Scientist: What kind of surface does the binder cover on this target, the lipocalin-like domain-containing protein from Vibrionaceae? The binder is a minibinder of 84 residues.
Target sequence: MKRLLLIAFSVALVACSATEETKVHPKIKVDRSLFSGTWRCATPENSEDNEISYDGKTTYANNGLLNGQALFIIEMPDGSGGFVYEVKINGTWELKHNEVHEYIDSVSVKSFNDASVPFEERFRKAIEETKVSVSTILAIDSKHLTWRSESGAVDSCIRVLE
Starting binder: MEDFKEIFEEFEKAERLRGLDLEEVLKELGDVVPLGNGRIAYMKDGEIYGVKFNFESGEYDLYRLPPDSEAFKILEEIIRRRKR

The two are predicted to dock like this:
């Protein structure tokens, strides 16, 4: 169970589920204007026994501020239950070539089931104490983003039009 | 202990009511029961609903569980203990 070691929204489940093989690009320089905006990122639709699922929206503002809101579902491997949390973050970000560095300033967590309540503050602190999260962009265009977290998990995102 | 596999099948047979975005789901949910594979159940006004994220649409699909189903009885018992 790795729920207490989770890093911000850009960090996905460490489980060894099959990820879609994407073409790995050499170190590409990503235009800041292409990345900025709002992305909706979620665990891939590999439904087989994912221990952690999330769905979140993060806004990367041109002025370097970020804010995010996500739903996390953490399921026990034995099927005995799980935890459901809403997570909100605020912070700052910067783009270095194809690396997105997220600096977490504040985190709030809301529990959606009784089982999750005793671990809420521990979960919030684990996210907050990460402080810095680095994700590597593997592919990006005006509508789609594929990136890899520090844990090695690959996430797919869709740009949210506002 | 409970095998929720059969419960997933009951939601998939149920009529999809509508789509919800993330903000709507977060406002809709109260005390919930996670069902595995990203599915969540909850009770509202004596009815049991389920939501599942749909990657193709980018929305959550909202379902209503038939009240005469075995799954309804099981989930009602679990949810009632938590008061909403």
């Amino acid at each position: 169970m790795k729920r207490l070691l989770l890093i911000a929204f850009s960090v996905a489940l460490v489980a060894c589920s099959a990820t879609e093989e994407t073409k790995v690009h050499p170190k590409i320089k990503v235009d800041r204007s292409l990345f900025s905006g709002t992305w909706r990122c979620a665990t891939p639709e590999n439904s087989e026994d994912n221990e952690i699922s999330y769905d979140g929206k993060t806004t990367y503002a041109n002025n370097g501020l970020l804010n995010g809101q996500a739903l996390f579902i953490i399921e026990m491997p034995d099927g005995s239950g799980g935890f459901v949390y809403e997570v909100k973050i605020n912070g700052t970000w910067e783009l270095k070539h194809n690396e997105v560095h997220e600096y977490i300033d504040s985190v709030s967590v809301k529990s959606f089931n009784d089982a999750s309540v005793p671990f809420e503050e521990r979960f919030r602190k684990a996210i907050e104490e990460t402080k810095v999260s680095v994700s590597t962009i593997l592919a990006i265009d005006s509508k789609h983003l594929t990136w890899r977290s520090e844990s090695g998990a690959v996430d797919s995102c869709i740009r949210v039009l506002e | 202990m409970e095998d929720f596999k059969e419960i997933f099948e009951e939601f998939e047979k149920a009529e999809r009511l509508r789509g919800l975005d993330l903000e709507e789901v977060l406002k809709e949910l109260g005390d919930v029961v996670p069902l595995g594979n990203g599915r969540i159940a909850y009770m509202k006004d004596g009815e049991i609903y389920g939501v599942k994220f749909n990657f193709e649409s980018g929305e959550y699909d909202l379902y209503r569980l038939p009240p005469d189903s075995e799954a309804f009885k099981i989930l009602e018992e679990i949810i009632r203990r938590r008061k909403r």

Colleague: Mostly the exposed faces of β-strands, plus a few loops. One part is greasy, with the target's L71, I73, V84 and F112. Another is polar and charged, with the target's R40, D55 and K57. The binder lays helix 2 and several strands across both. Everything here, poses and effects on binding alike, is a structure prediction model's reasonable guess, not a measurement.

Scientist: Start with helix 2. The binder's L26 sits against the target's Q69, L71, E86 and F112. Is it true that L26R would leave binding to the target unaffected?

Colleague: No, binding is predicted to drop, and by a large margin. The model no longer settles on a placement for the binder, so R26 has no contacts to read. A likely reason is that a charged side chain pays a high price for being buried where leucine meets L71 and F112. L26 stays, and the starting design remains the running best.

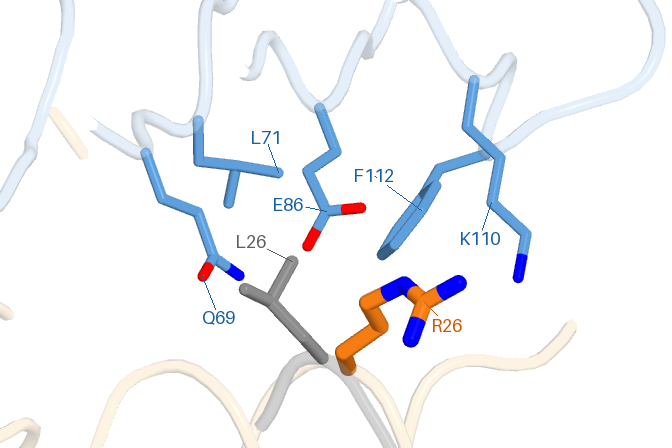
Close-up of L26R, with the old side chain gray, the new one orange, and the target's Q69, L71, E86, K110 and F112 blue. These views use one predicted model apiece and draw its polar contacts as dashes; a bond that most other predictions lack is treated as absent in the text.

Scientist: Now strand 5 of the binder. Y60 hydrogen-bonds to the target's D55 and rests against D55 and L71. What would you expect if Y60I were applied to the binder and then tested against the target?

Colleague: Expect weaker binding, a plain step down, and again no placement the model trusts. Isoleucine is greasy enough for L71, but it has neither the hydroxyl nor the aromatic ring of tyrosine, which probably matters beside D55. The substitution is dropped.

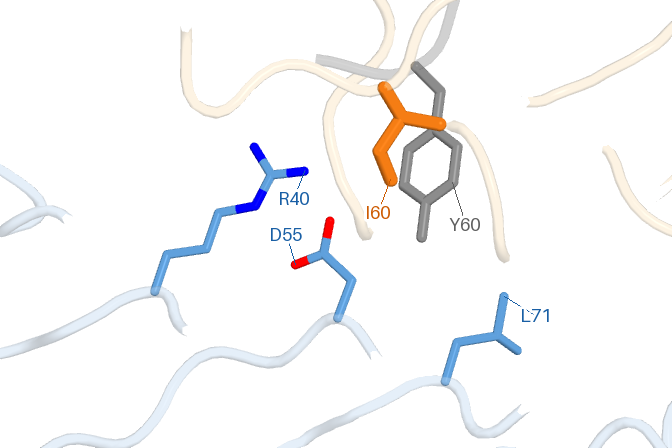
Close-up of Y60I, with the old side chain gray, the new one orange, and the target's R40, D55 and L71 blue.

Scientist: Back on helix 2, the binder's E23 forms a salt bridge with the target's K57. Is E23D likely to be harmful to binding?

Colleague: No, it is likely neutral. D23 keeps the negative charge but is one carbon shorter, and in the model it only grazes K57 and Q69, without the salt bridge. Since predicted binding hardly moves, that bridge probably contributes little by itself. The running best keeps E23.

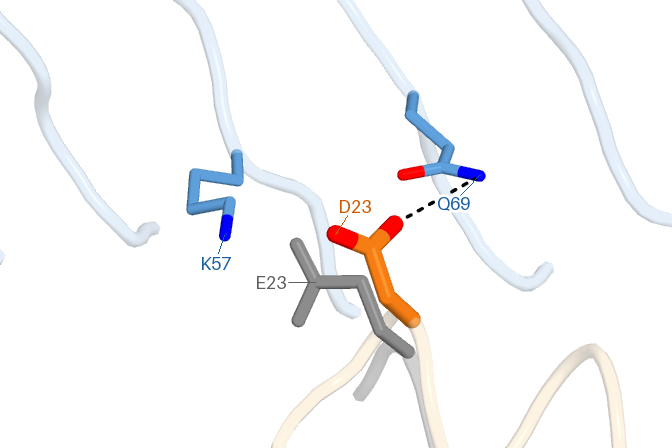
Close-up of E23D, with the old side chain gray, the new one orange, and the target's K57 and Q69 blue.

Scientist: On strand 4, the binder's F53 lies over the target's R40, A42 and D55. How would you characterise the impact of F53K on the bound state?

Colleague: The bound state is predicted to be stabilised. K53 gives up the aromatic contact and gains a salt bridge with the target's D55, though it also sits near R40, which carries the same charge. The opposite charge of D55 plausibly outweighs that. Small shifts appear elsewhere, such as the binder's L22 now touching K57. K53 is carried forward in the new running best.

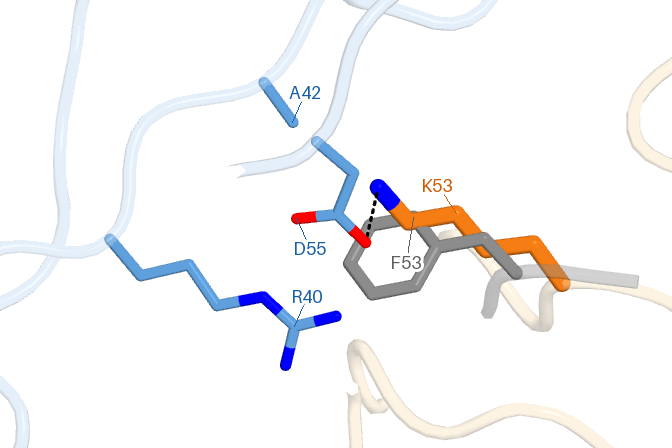
Close-up of F53K, with the old side chain gray, the new one orange, and the target's R40, A42 and D55 blue.

Scientist: With K53 in place, return to Y60, which still hydrogen-bonds to the target's D55. Is the Y60Q variant worse at binding the target than the running best?

Colleague: Yes, it is predicted to be worse. Q60 keeps a hydrogen bond to D55, and the backbones of the binder's N37 and G38 even gain bonds to the target's E75. None of that rescues it. What glutamine lacks is the aromatic ring, so the hydrogen bond alone is probably not enough here. Y60 stays.

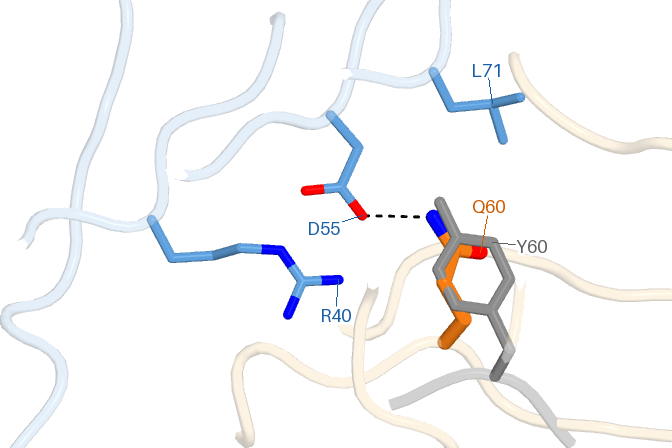
Close-up of Y60Q, with the old side chain gray, the new one orange, and the target's R40, D55 and L71 blue.

Scientist: Two residues earlier on strand 5, G58 has no side chain, and its backbone hydrogen-bonds to the target's R40. Is it true that G58D would leave binding to the target unaffected?

Colleague: No, binding is predicted to drop. The backbone bond to R40 survives, and D58 also lies against R40, where an acid might seem welcome, yet no salt bridge forms. L22 on the binder loses its touch on D55. These contacts don't really explain the drop. G58 is kept.

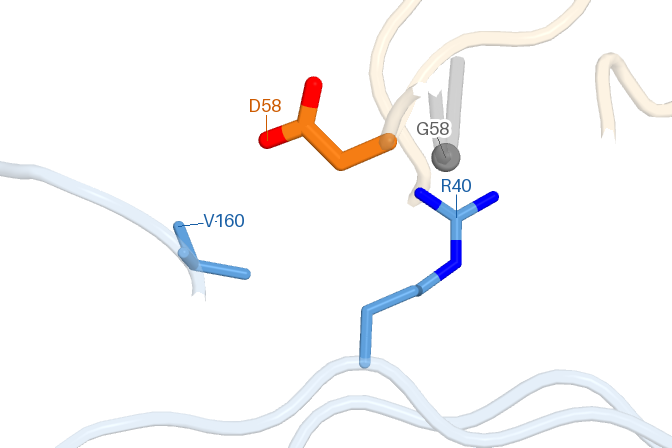
Close-up of G58D, the old binder laid onto the new pose, with the old side chain gray, the new one orange, and the target's R40 and V160 blue.

Scientist: V32, on the binder's strand 2, nestles against the target's V84, F112 and N113, and its backbone pairs with that of F112. What would you expect if V32I were applied to the binder and then tested against the target?

Colleague: Expect much weaker binding. The model loses its confident placement altogether. Isoleucine is just as greasy and only one carbon larger, so the likeliest culprit is size, with little spare room beside V84 and F112. The running best keeps V32.

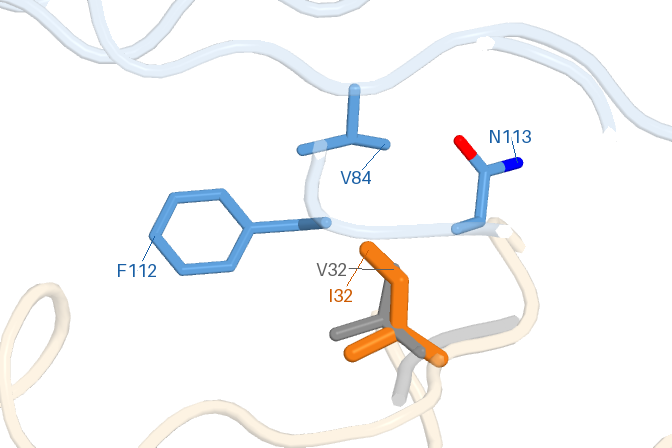
Close-up of V32I, with the old side chain gray, the new one orange, and the target's V84, F112 and N113 blue.

Scientist: Next comes a pair. V25, on helix 2, has no steady contact with the target, while F55, in a loop, rests on the target's E45. Is V25W/F55Y likely to be harmful to binding?

Colleague: Yes, likely very harmful, with no reliable pose left to inspect. The two substitutions arrive together, so the blame can't be assigned. One possibility is that bulky tryptophan disturbs the helix, even though V25 itself doesn't touch the target. Neither change is kept.

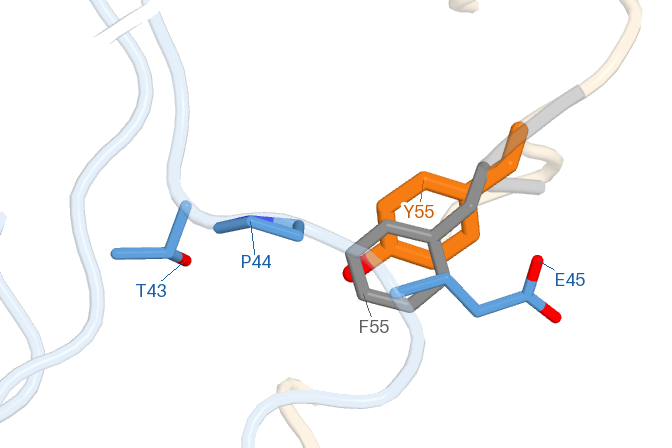
Close-up of F55Y, with the old side chain gray, the new one orange, and the target's T43, P44 and E45 blue.

Scientist: Another pair: I40, on strand 3, sits on the target's I73, and Y60 holds its hydrogen bond to D55. How would you characterise the impact of I40L/Y60G on the bound state?

Colleague: The bound state is predicted to be strongly destabilised, and the model can't place the binder with confidence. Glycine removes the whole tyrosine side chain, which probably hurts, but I40L could share the blame. The running best is unchanged.

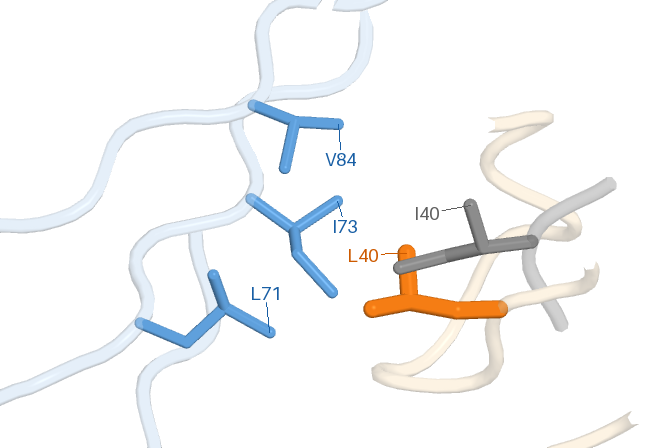
Close-up of I40L, with the old side chain gray, the new one orange, and the target's L71, I73 and V84 blue.

Scientist: Consider Y60 once more, this time alongside R84, at the binder's C-terminal end, whose backbone hydrogen-bonds to the target's D114. Is the Y60F/R84K variant worse at binding the target than the running best?

Colleague: Yes, it is predicted to be worse. F60 keeps the ring and lies against D55 and L71, but its hydrogen bond to D55 is gone. K84 has no steady contact with the target. The missing hydroxyl is a plausible cause, though the change at 84 can't be ruled out. Both substitutions are dropped.

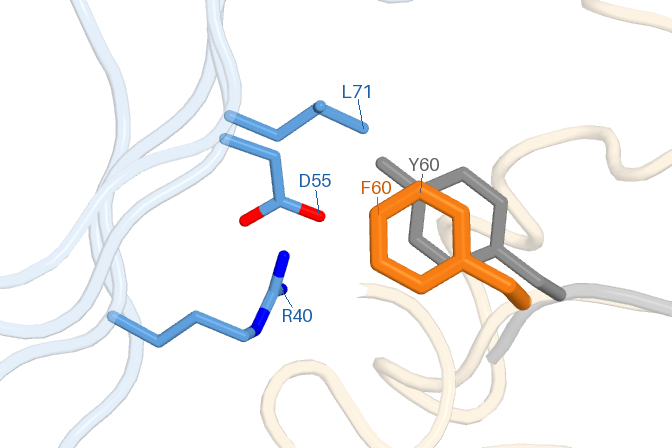
Close-up of Y60F, with the old side chain gray, the new one orange, and the target's R40, D55 and L71 blue.

Scientist: Now the loop between the binder's strands 2 and 3, where N37 only just reaches the target's E75. Is it true that N37G would leave binding to the target unaffected?

Colleague: No, binding is predicted to rise. G37 makes a backbone hydrogen bond to E75, and Y60 regains its contact with L71. Without a side chain, the loop may approach the strand more easily. That bond can't be the whole story, because it also appears in the weaker Y60Q variant. G37 joins K53 in the new running best.

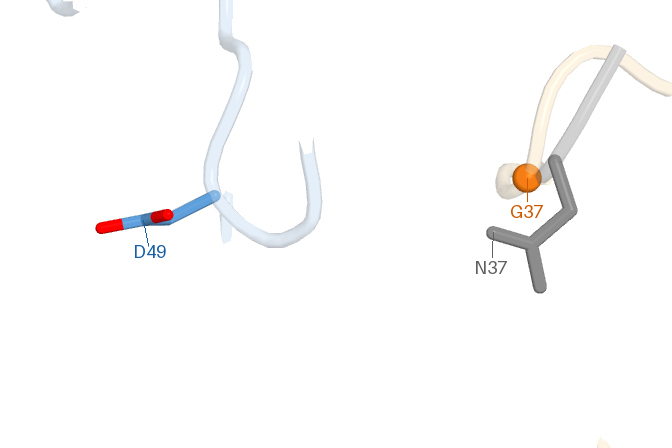
Close-up of N37G, with the old side chain gray, the new one orange, and the target's D49 blue.

Scientist: L35, on strand 2, has no steady contact with the target. What would you expect if L35V were applied to the binder and then tested against the target?

Colleague: Expect roughly unchanged binding. V35 doesn't touch the target either, and it swaps one greasy side chain for a slightly smaller one. The running best keeps L35.

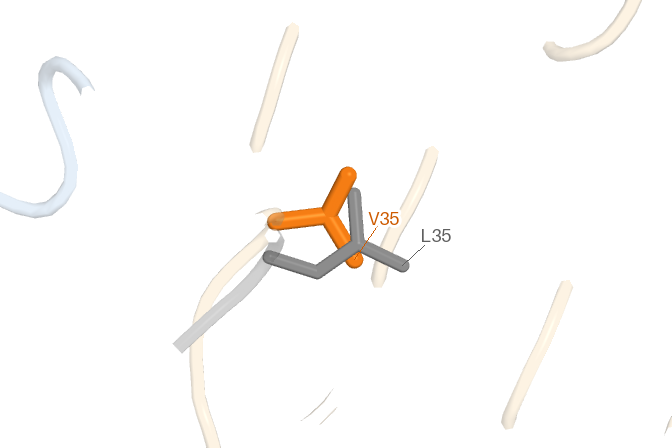
Close-up of L35V, with the old side chain gray and the new one orange; no target residue is close enough to be drawn.

Scientist: The next pair fills two glycines. G38, in the same loop as G37, is only lightly in contact with the target's I73 and E75, and G58 offers R40 just its backbone. Is G38K/G58W likely to be harmful to binding?

Colleague: No, likely beneficial. The side chain of K38 hydrogen-bonds to S47 and to the backbone of P44 on the target, and it also touches S53. W58 keeps the backbone bond to R40 and spreads over R40, C41, A42, S156 and I158. The binder's D21 also gains salt bridges with R40 and K57. The broad aromatic surface probably helps, but this trial can't separate it from the lysine. Both are carried forward.

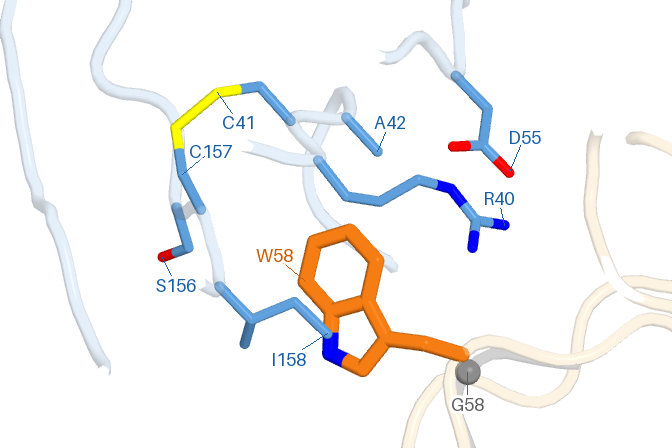
Close-up of G58W, with the old side chain gray, the new one orange, and the target's R40, C41, A42, D55, S156, C157 and I158 blue.

Scientist: At the two ends of the binder, neither E2 nor R84 now has a steady contact with the target. How would you characterise the impact of E2L/R84E on the bound state?

Colleague: The bound state is predicted to be essentially unaltered. L2 and E84 don't touch the target either. The D21 salt bridges with R40 and K57 vanish in this model, yet the prediction holds steady, so they are probably not decisive. The running best stays as it is.

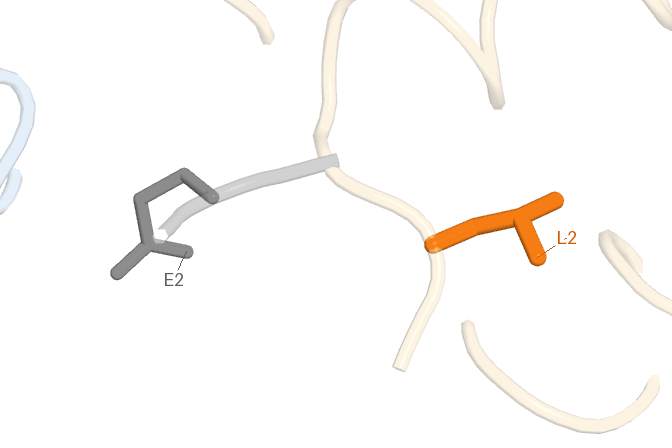
Close-up of E2L, the old binder laid onto the new pose, with the old side chain gray and the new one orange; no target residue is close enough to be drawn.

Scientist: The surroundings of E23 have changed since it was last tested, though it still bridges to K57. Is the E23D variant worse at binding the target than the running best?

Colleague: No, it is predicted to be equivalent. This time D23 does keep the salt bridge with K57. Either acid seems to serve here, probably because both carry the same charge. E23 is retained.

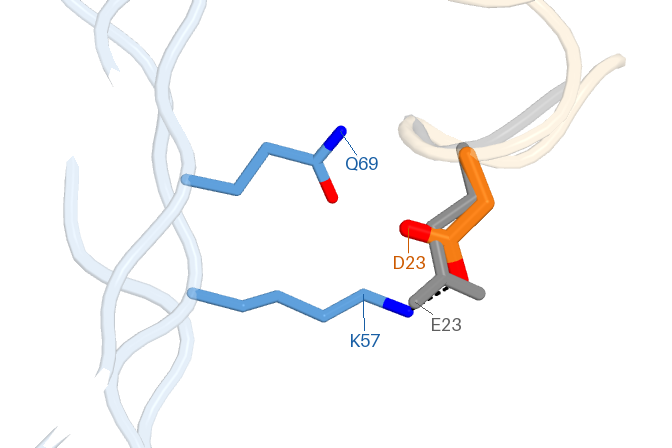
Close-up of E23D in the later design, with the old side chain gray, the new one orange, and the target's K57 and Q69 blue.

Scientist: W58 arrived together with K38, so reverting it alone is informative. Is it true that W58G would leave binding to the target unaffected?

Colleague: No, binding is predicted to drop. G58 keeps the backbone bond to R40 but loses the contacts with C41, A42, S156 and I158. The D21 salt bridges go too, as does L22's contact with R40. With K38 still present, this points to the tryptophan's large surface as a real contributor in the model. W58 stays.

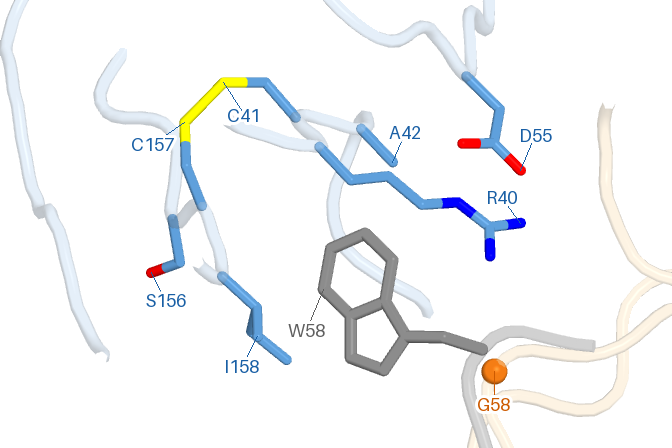
Close-up of W58G, with the old side chain gray, the new one orange, and the target's R40, C41, A42, D55, S156, C157 and I158 blue.

Scientist: One more pair: L22, on helix 2, covers the target's R40, D55 and G56, and W58 sits nearby on strand 5. What would you expect if L22K/W58E were applied to the binder and then tested against the target?

Colleague: Expect much weaker binding, with no dependable pose. Two greasy surfaces are exchanged for charged ones, which probably strips away much of the contact around R40. How much each substitution costs is unclear. The running best is unchanged.

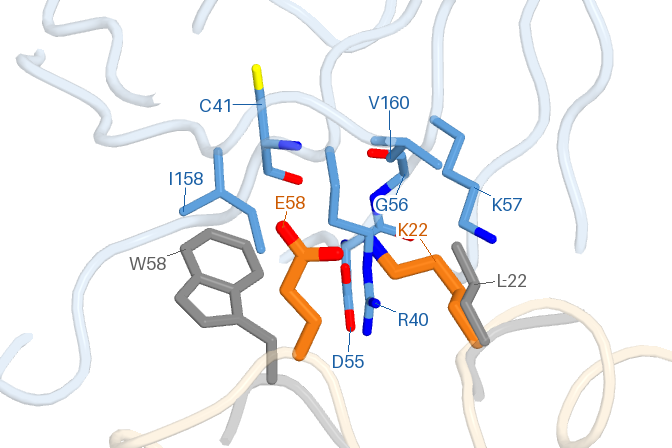
Close-up of L22K/W58E, the variant laid onto the earlier design's pose, with the old side chains gray, the new ones orange, and the target's R40, C41, D55, G56, K57, I158 and V160 blue.

Scientist: Which design stands as the overall best, and how does it compare with the start?

Colleague: The one carrying F53K, N37G, G38K and G58W. It is predicted to bind far better than the starting design, and the model is confident of its interface. Whether it binds in reality is unknown.
Final binder: MEDFKEIFEEFEKAERLRGLDLEEVLKELGDVVPLGGKRIAYMKDGEIYGVKKNFESWEYDLYRLPPDSEAFKILEEIIRRRKR

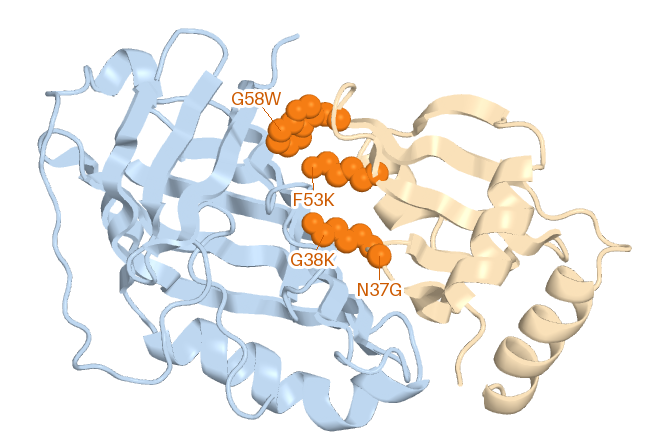
The whole final complex, with the target pale blue, the binder pale orange, and the side chains that differ from the start shown as orange spheres.

Scientist: So what does this target want from a binder?

Colleague: The predictions favor greasy side chains of the right size over the target's L71, V84 and F112. At 26, leucine is favored and arginine is very costly. At 32, valine is favored, and even isoleucine is too much. I40 lies on I73 and V84 and is best left alone, though its only test came paired with a change at Y60.

Position 60 favors tyrosine, which offers both a ring and a hydroxyl near D55 and L71. Isoleucine and glutamine each do worse alone, and phenylalanine and glycine do worse in pairs.

Position 58 favors tryptophan, which covers R40, C41, A42, S156 and I158. Glycine is weaker there, and aspartate does worse than glycine in an earlier design. Glutamate fails alongside L22K, so keeping L22 greasy is the cautious choice.

Around the charged patch, lysine at 53 beats phenylalanine near D55, and either acid at 23 suits K57. In the loop, glycine at 37 is favored next to E75. Lysine at 38 makes promising polar contacts with P44 and S47, but its own share of the gain is never isolated.

Avoid burying charge in the greasy patch, and avoid enlarging side chains that already fit closely. Don't count on a single hydrogen bond or salt bridge to carry the interface. Changes at positions that don't touch the target, such as L35V or E2L/R84E, are predicted to bring little.